The target is a PqqD family protein from Chitinophagaceae.

Target sequence: MSYQFNAKDVLVTQLGEEGVAFNSATNEYFSLNETSYKILKGIENNTPVEDIIQQLEAEYDISTEECSQAVHNIIRTFIEKKLVVEA

Starting minibinder: SLREGVRIVKGLLKNLGIDLDEKMKKLRKAVEEERYDEALKVMEEIREEGLKIIEERGIPESDNDVQFFIRGSESMVELLRREARRQRRAAQ

The two are predicted to dock like this:
């Protein structure tokens, strides 16, 4: 499964350790907690989702399956908010 | 929400190294007290002064935080203008 950052319409910036995204096509702001910000920035930098999952798994004491499910749930939200598109 | 908008503008100014703390305090207080005509005026000043400082420092328009500030401050002005109009109509 491959995902692409919506670079045409979306700006992302960091506010402390968290972030905020702005979609100019929808004129909406979306607050990003630290984990969501890391995921979105990873996608913006063309990091494969599998690598993002491994990086986050190293930070948390959870199974790969639990981490993968959480990451994919967050990405689903990004798609719903048009921050990311499925390739 | 307007409170989240204040937080975002403050963060963007911090990212750009722009010190408008006194005006940001006035904005936050005016929003908290629902004094939207005052909040609008202060937000317009923050946007104008922020853009002036960006230009004086020569920060490129392509800078991600500059772009975010341009759009974020404009959005906040528009929201406050709408709230100020709503408040004036409710007071009639």
């Amino acid at each position: 499964m491959s995902y692409q950052f919506n670079a045409k319409d979306v700006l992302v910036t960091q506010l402390g350790e968290e972030g905020v995204a702005f979609n100019s096509a929808t004129n909406e702001y979306f607050s990003l907690n630290e984990t969501s910000y890391k995921i979105l920035k990873g996608i913006e930098n063309n990091t494969p989702v599998e690598d993002i999952i491994q990086q986050l798994e190293a930070e948390y004491d959870i199974s790969t399956e639990e981490c993968s499910q959480a990451v994919h749930n967050i990405i689903r939200t990004f798609i719903e908010k048009k921050l990311v598109v499925e390739a | 929400s307007l409170r989240e908008g204040v937080r975002i503008v403050k963060g963007l100014l911090k990212n750009l190294g722009i010190d408008l703390d006194e005006k940001m305090k006035k904005l936050r207080k005016a929003v908290e007290e629902e004094r939207y005509d005052e909040a609008l005026k202060v937000m317009e000043e923050i946007r104008e002064e922020g853009l002036k400082i960006i230009e004086e420092r020569g920060i490129p328009e392509s800078d991600n935080d500059v772009q975010f500030f341009i759009r974020g401050s404009e959005s906040m002005v528009e929201l406050l203008r709408r709230e100020a109009r709503r408040q004036r109509r409710a007071a009639q």

Every structure and outcome here is a model's prediction, plausible but not measured.

The first candidate is E4H+R71N+S75T. In the starting binder, E4 on helix 1 hydrogen-bonds to target S31, while on helix 4, R71 rests against target F22 and S75 grazes target Y29. True or false: this candidate is predicted to bind less well than the start?

Result: True, by a wide margin. The model finds no convincing placement, so no single swap can be blamed. The start remains the incumbent, the best design so far.

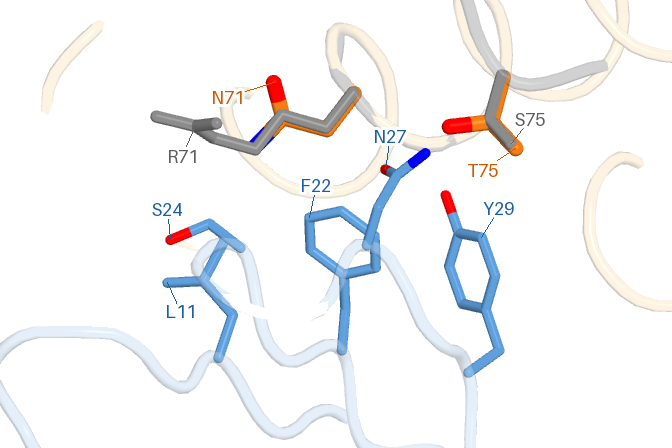
R71N and S75T near target F22 and Y29, laid onto the earlier pose, with old side chains gray, new ones orange and target residues blue. Only one of the repeated predictions is pictured each time, with dashes for its possible hydrogen bonds; the text goes by what most predictions agree on, which may be fewer bonds.

E4N+I8N+R71V changes E4 and R71 along with I8, which sits against target V20. In what direction, if any, does predicted binding move?

Result: Downward, with no reliable pose. Putting polar asparagine beside a hydrophobic valine may be part of the cost.

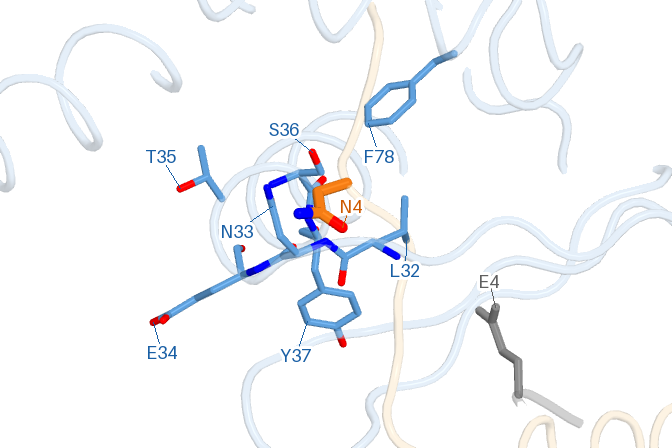
E4N laid onto the earlier pose, with target L32, N33 and E34 among the residues drawn.

Would you expect N15Q+D65A+R71K to help? Binder N15 hydrogen-bonds to the backbone of target Q14, D65 bonds to target T13, and R71 lies on target F22.

Result: No, it should hinder binding badly. Alanine cannot make D65's side-chain hydrogen bond, though the uncertain pose leaves the cause open.

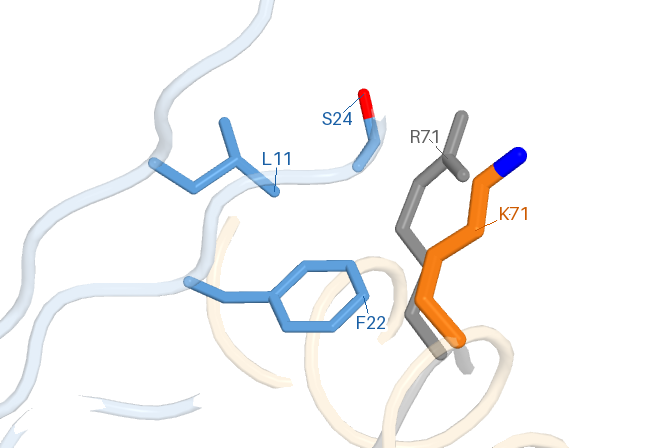
R71K beside target L11, F22 and S24.

Next is R28K+G72L+S75D. R28, on helix 2, has no steady partner on the target. G72 bonds through its backbone to target Y29, which S75 only brushes. True or false: predicted binding falls below the incumbent's?

Result: False; it improves, and this becomes the incumbent. L72 packs against target Y29 and D75 hydrogen-bonds to it, plausibly suiting both the tyrosine's greasy ring and its polar hydroxyl. Binder I8 also gains contact with target L15, and R71 bonds to target N27. K28 stays out of the interface.

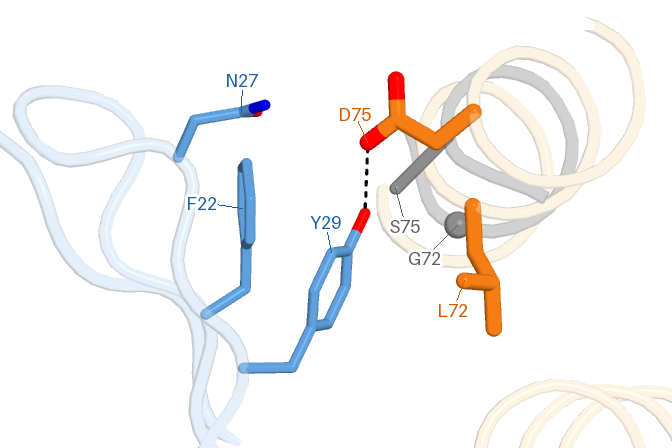
S75D and G72L with target F22, N27 and Y29.

Which way does D37E+N64Q+D75S move predicted binding? D37, on helix 3, makes no lasting target contact, N64 bonds to the backbone of target V12, and D75 bonds to target Y29.

Result: Sharply downward, and no clear pose emerges. Lengthening one hydrogen-bonding side chain and shortening another may leave both poorly placed.

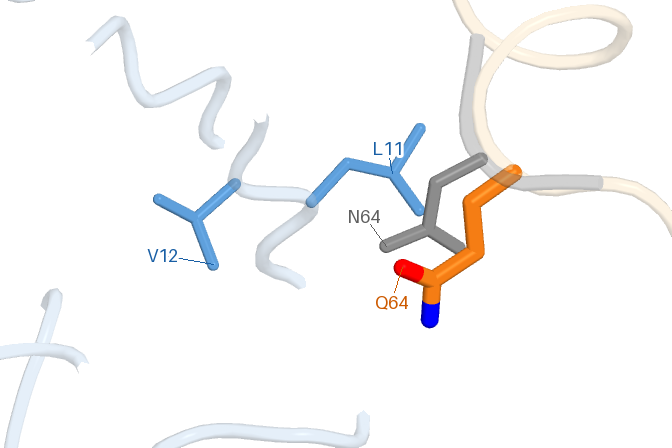
N64Q by target L11 and V12, laid onto the earlier pose.

Q67L+F68N+L72Y reworks helix 4. Q67 touches target L11, L72 touches target Y29, and F68 spreads over target L11, V12, T13, V20, A21, F22 and Y29. Should this help the binder engage?

Result: No, predicted binding is far weaker, with no trustworthy placement. A small polar residue seems a poor match for the largely hydrophobic patch under position 68.

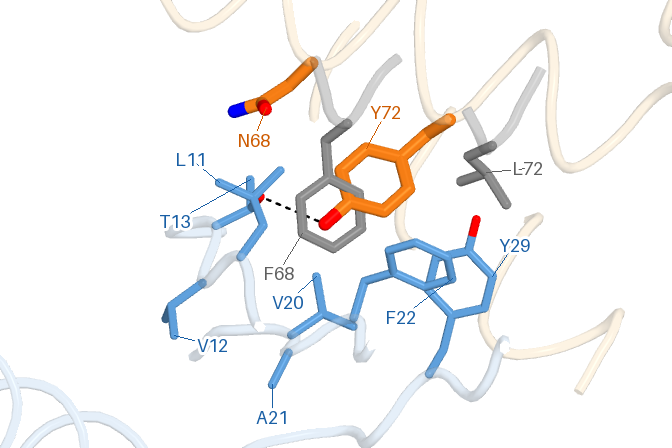
F68N and L72Y over target L11, V20, F22 and Y29.

I8Y is a single swap on helix 1, where isoleucine lies against target L15 and V20. True or false: the binder is now predicted to hold on less well?

Result: False; it does better, and Y8 joins the incumbent. Tyrosine keeps both contacts and adds a hydrogen bond to target S31, so it probably wins by pairing a nonpolar ring with a polar tip. Binder R7 also gains a salt bridge to target E18, while E4 loses its bond to target S31 and Q67 eases off target L11.

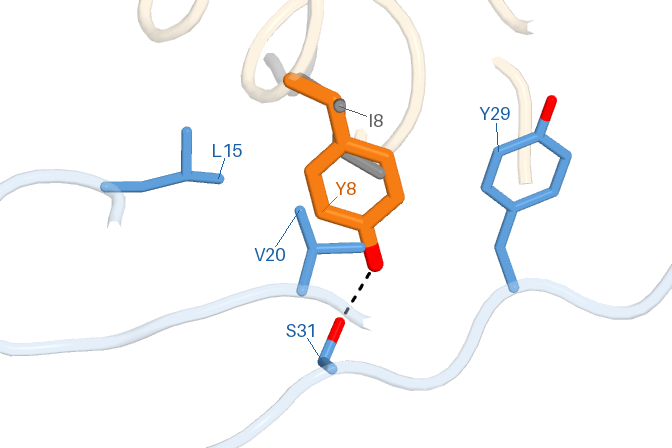
I8Y among target L15, V20, Y29 and S31.

Where does E4Q+R7D+L12Y take predicted binding? R7 pairs with target E18, E4 now only skims target S31, and binder L12 lightly touches target T13 and L15.

Result: Far downward, without a dependable pose. One likely contributor is R7D, which puts a negative charge near the target's glutamate.

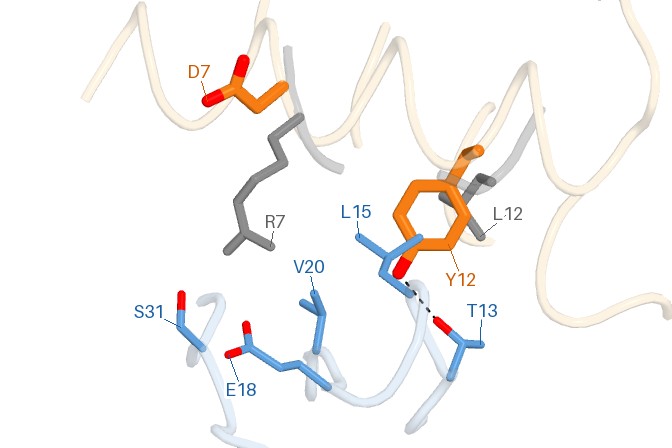
L12Y and R7D with target T13, L15 and E18.

Would you expect E4I+N64D+F68R to help? It replaces E4 at the fringe of target S31, N64 at the backbone of target V12, and F68 on the hydrophobic patch.

Result: No, it should hurt greatly, and the model cannot settle on a placement. Burying arginine's charge would be costly, and aspartate cannot donate a hydrogen bond as asparagine can.

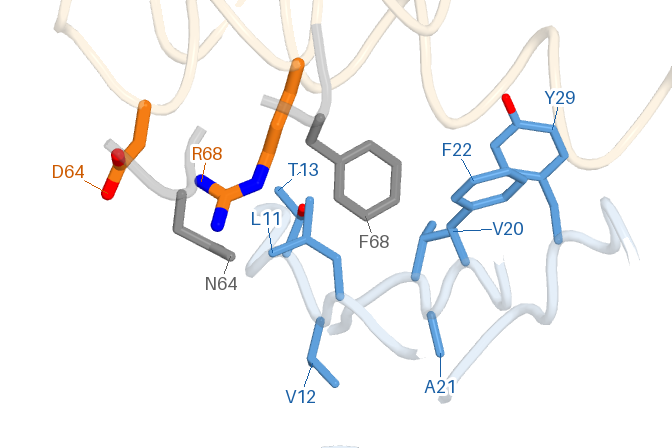
F68R and N64D with target L11, V12, V20 and F22.

In D65N+Q67M+F68L, the outgoing D65 bonds to target T13, Q67 grazes target L11, and F68 covers the broad patch around target F22. True or false: predicted binding weakens?

Result: False; it strengthens, and all three swaps enter the incumbent. N65 keeps the bond to target T13, M67 packs on target L11, and L68 covers a smaller area, target L11, T13 and F22. Binder L12 also settles against target L15. Leucine and methionine may together fit this surface better, even though leucine touches less of it.

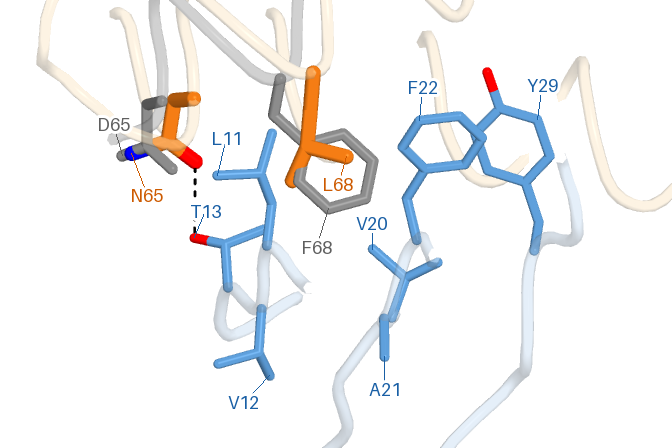
F68L and D65N with target L11, T13 and F22.

How does predicted binding shift with Y8I+G11A+N15D? Y8 contacts target L15, V20 and S31, binder G11 just reaches target L15, and binder N15 bonds to the backbone of target Q14.

Result: Steeply downward, with no credible pose. Isoleucine lacks tyrosine's hydroxyl, but earlier designs docked with I8, so the other swaps probably contribute.

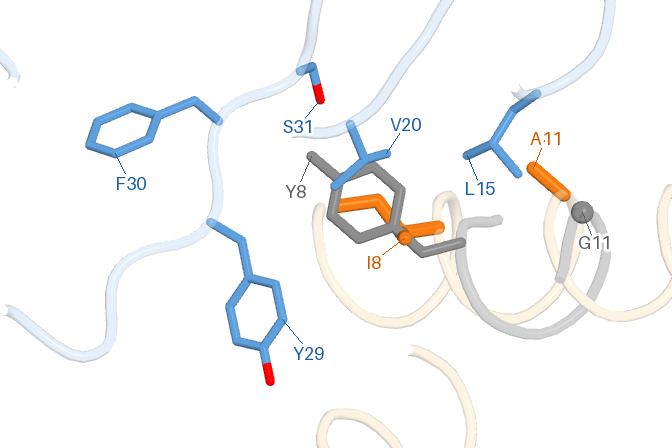
Y8I and G11A near target L15, V20 and S31.

Is E4Y+N15M+L68I likely to help? E4 brushes target S31, N15 bonds to the backbone of target Q14, and L68 sits on target L11, T13 and F22.

Result: No, predicted binding is much worse. Y4 remains marginal, M15 merely skims target Q14, L15 and G16, and I68 keeps target L11 and T13 but loses F22. The missing hydrogen bond and reduced packing could both matter.

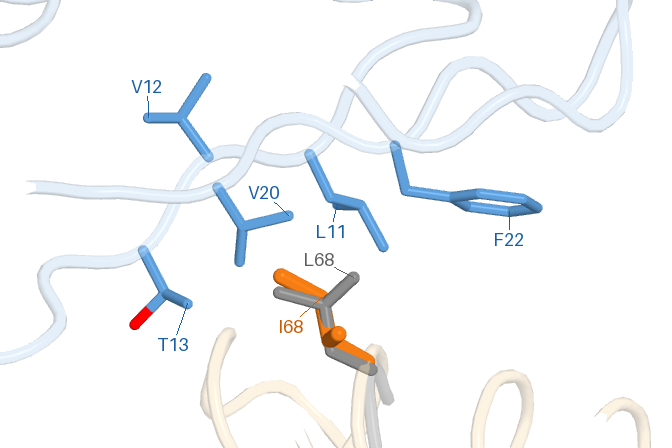
L68I with target L11, T13 and F22.

E61K+N64L+L68F alters E61, a loop residue with no steady target contact, N64, which bonds to the backbone of target V12, and L68 on the hydrophobic patch. True or false: it is predicted to trail the incumbent?

Result: True, and by a long way. No pose is convincing. Leucine at 64 cannot supply asparagine's hydrogen bond, which may be one reason.

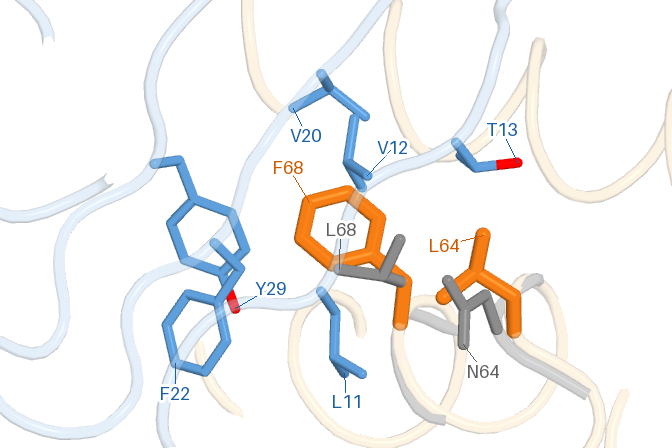
L68F and N64L by target L11, V12 and F22, laid onto the earlier pose.

In what direction does R7F+Y8I+D75E send predicted binding? R7 pairs with target E18 and by now also bonds to target S31. Y8 meets target L15, V20 and S31, and D75 both bonds to and leans on target Y29.

Result: Strongly downward, with the placement unresolved. The swaps at 7 and 8 remove polar groups that held target E18 and S31, a plausible cost.

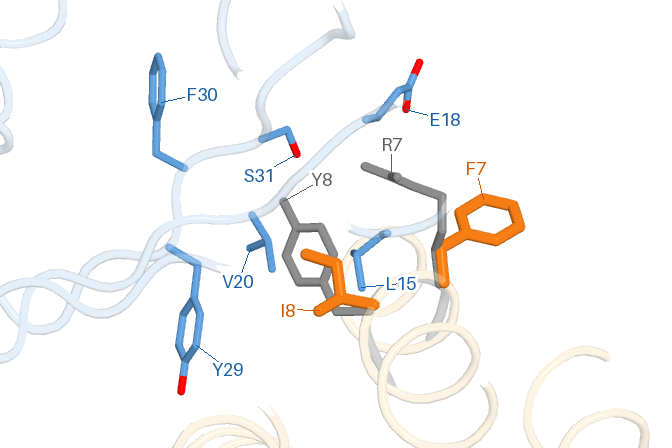
Y8I and R7F near target L15, E18 and S31, laid onto the earlier pose.

Would you expect L68F alone to help? It puts the original phenylalanine back where leucine touches target L11, T13 and F22.

Result: No, this one swap is predicted to hinder binding severely. The binder adopts a different pose, with F68 on target L11 and F22 but off T13. Phenylalanine served in earlier designs, so the preference for leucine probably depends on the neighbours now around it.

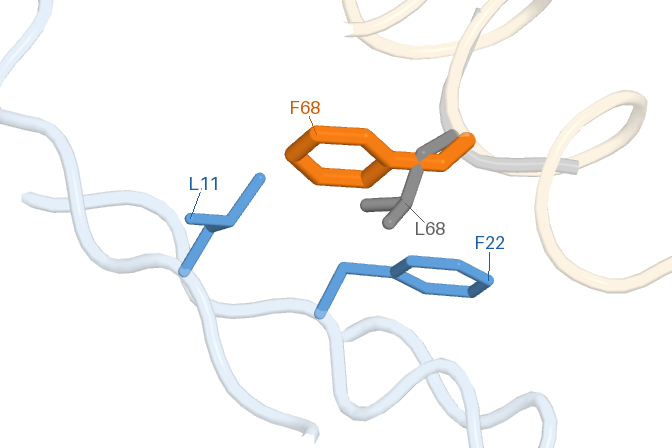
L68F with target L11 and F22, the old binder laid onto the new pose.

Now take N15Q+E34G+N65D. Binder N15 bonds to the backbone of target Q14, E34 is in a loop with no stable target contact, and N65 bonds to target T13. True or false: predicted binding drops?

Result: True, heavily. Q15 only brushes target T13 and Q14, and binder L12 slips off target L15, although D65 keeps its bond and Y8 gains contact with target Y29. Glutamine may be too long for the backbone bond that asparagine makes.

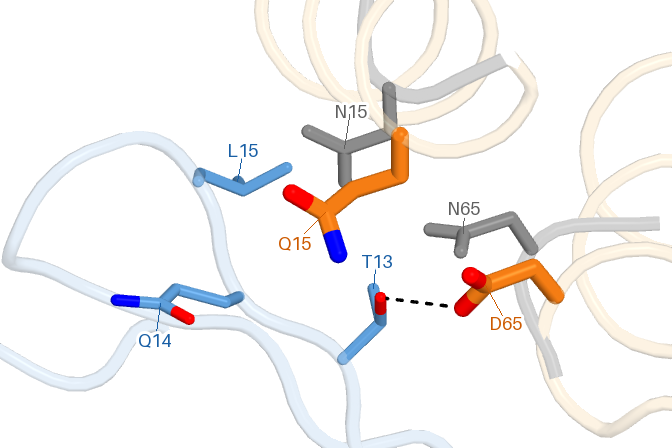
N15Q and N65D along target T13, Q14 and L15.

Which way does predicted binding go with E4L+Y8A+L68M? E4 scarcely meets target S31, Y8 spans target L15, V20 and S31, and L68 rests on target L11, T13 and F22.

Result: A long way down, and the pose is uncertain. Alanine gives up both the ring and the hydroxyl at position 8, making it a likely suspect.

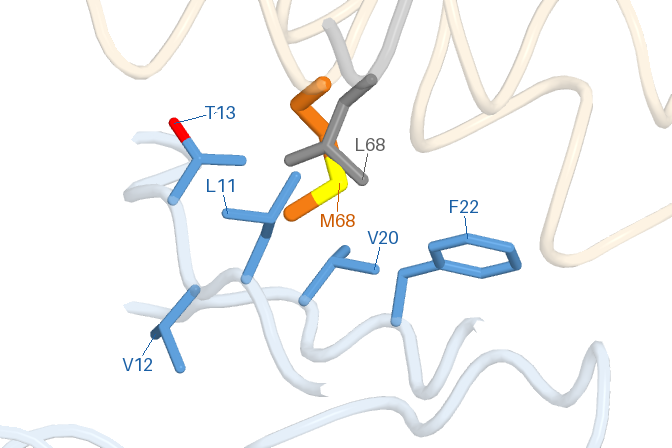
L68M with target L11, T13 and F22.

Should E4D+R7E+L12H help engagement? On helix 1, E4 grazes target S31, R7 holds target E18 and S31, and L12 lies against target L15.

Result: No, predicted binding is far poorer. D4 and E7 find no steady partners, H12 packs on target T13 instead, and N65 loses its bond to that threonine. Charge reversal at 7 again looks unfavorable, though it never comes alone.

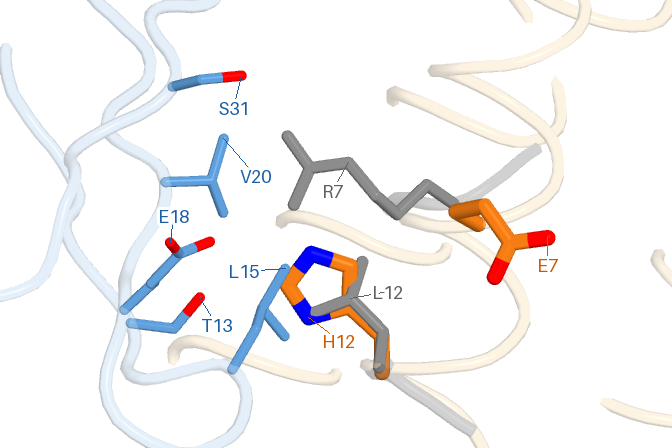
L12H and R7E with target T13, L15 and E18.

R7F+Y8W+L72A replaces R7 at target E18 and S31, Y8 at target L15, V20 and S31, and L72, which packs on target Y29 and bonds to it through the backbone. True or false: this is predicted to bind less well than the incumbent?

Result: True, much less well. F7 only skims target L15. W8 bonds to target S31 and packs on V20 and Y29 but leaves L15, while A72 keeps just the backbone bond. Losing the salt bridge and leucine's packing probably outweighs anything tryptophan adds.

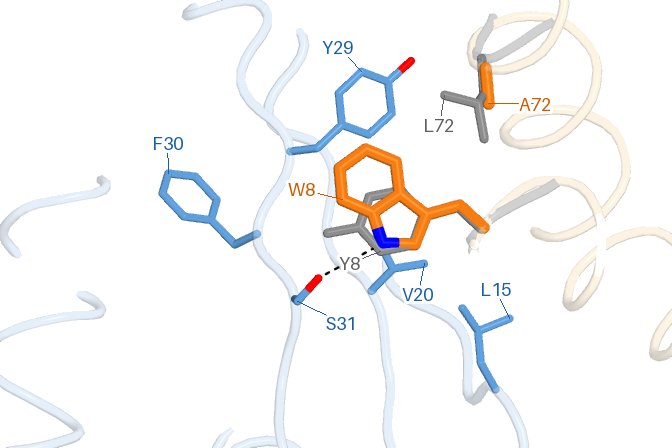
Y8W and L72A with target L15, V20, Y29 and S31.

The best design overall carries I8Y+R28K+D65N+Q67M+F68L+G72L+S75D. It is predicted to bind far better than the start, with a confidently modelled interface.

Final minibinder: SLREGVRYVKGLLKNLGIDLDEKMKKLKKAVEEERYDEALKVMEEIREEGLKIIEERGIPESDNNVMLFIRLSEDMVELLRREARRQRRAAQ

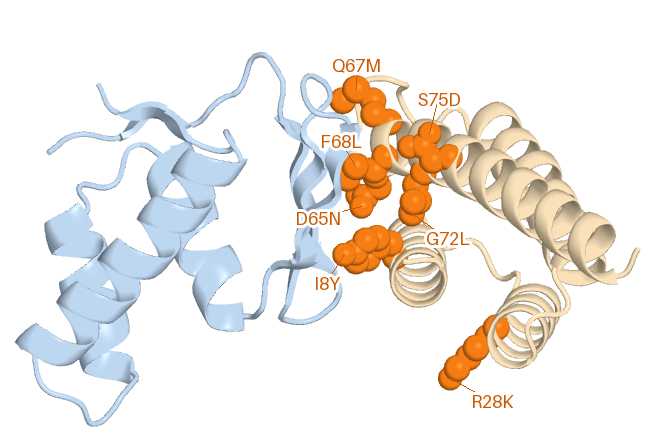
The whole final complex, with the target pale blue, the binder pale orange and side chains that differ from the start as orange spheres.

The predictions favor a binder that lays helices 1 and 4 across the target's strands, combining hydrophobic packing with well-placed polar groups. On helix 1, they favor arginine at 7 for target E18 and S31, tyrosine at 8 for target L15, V20 and S31, leucine at 12 against target L15, and asparagine at 15 for the backbone of target Q14.

On helix 4, they favor asparagines at 64 and 65 for the target's V12 backbone and T13, with methionine at 67 and leucine at 68 over the patch around target L11. Arginine at 71 covers target F22 and bonds to N27, while leucine at 72 and aspartate at 75 share target Y29.

The predictions argue against acidic residues at 7, polar or charged ones at 68, replacing the asparagines at 15 and 64, and shrinking 8 or 72. Most of these lessons are inferred from grouped swaps. The firmest, each tested alone in its own background, are tyrosine over isoleucine at 8 and leucine over phenylalanine at 68.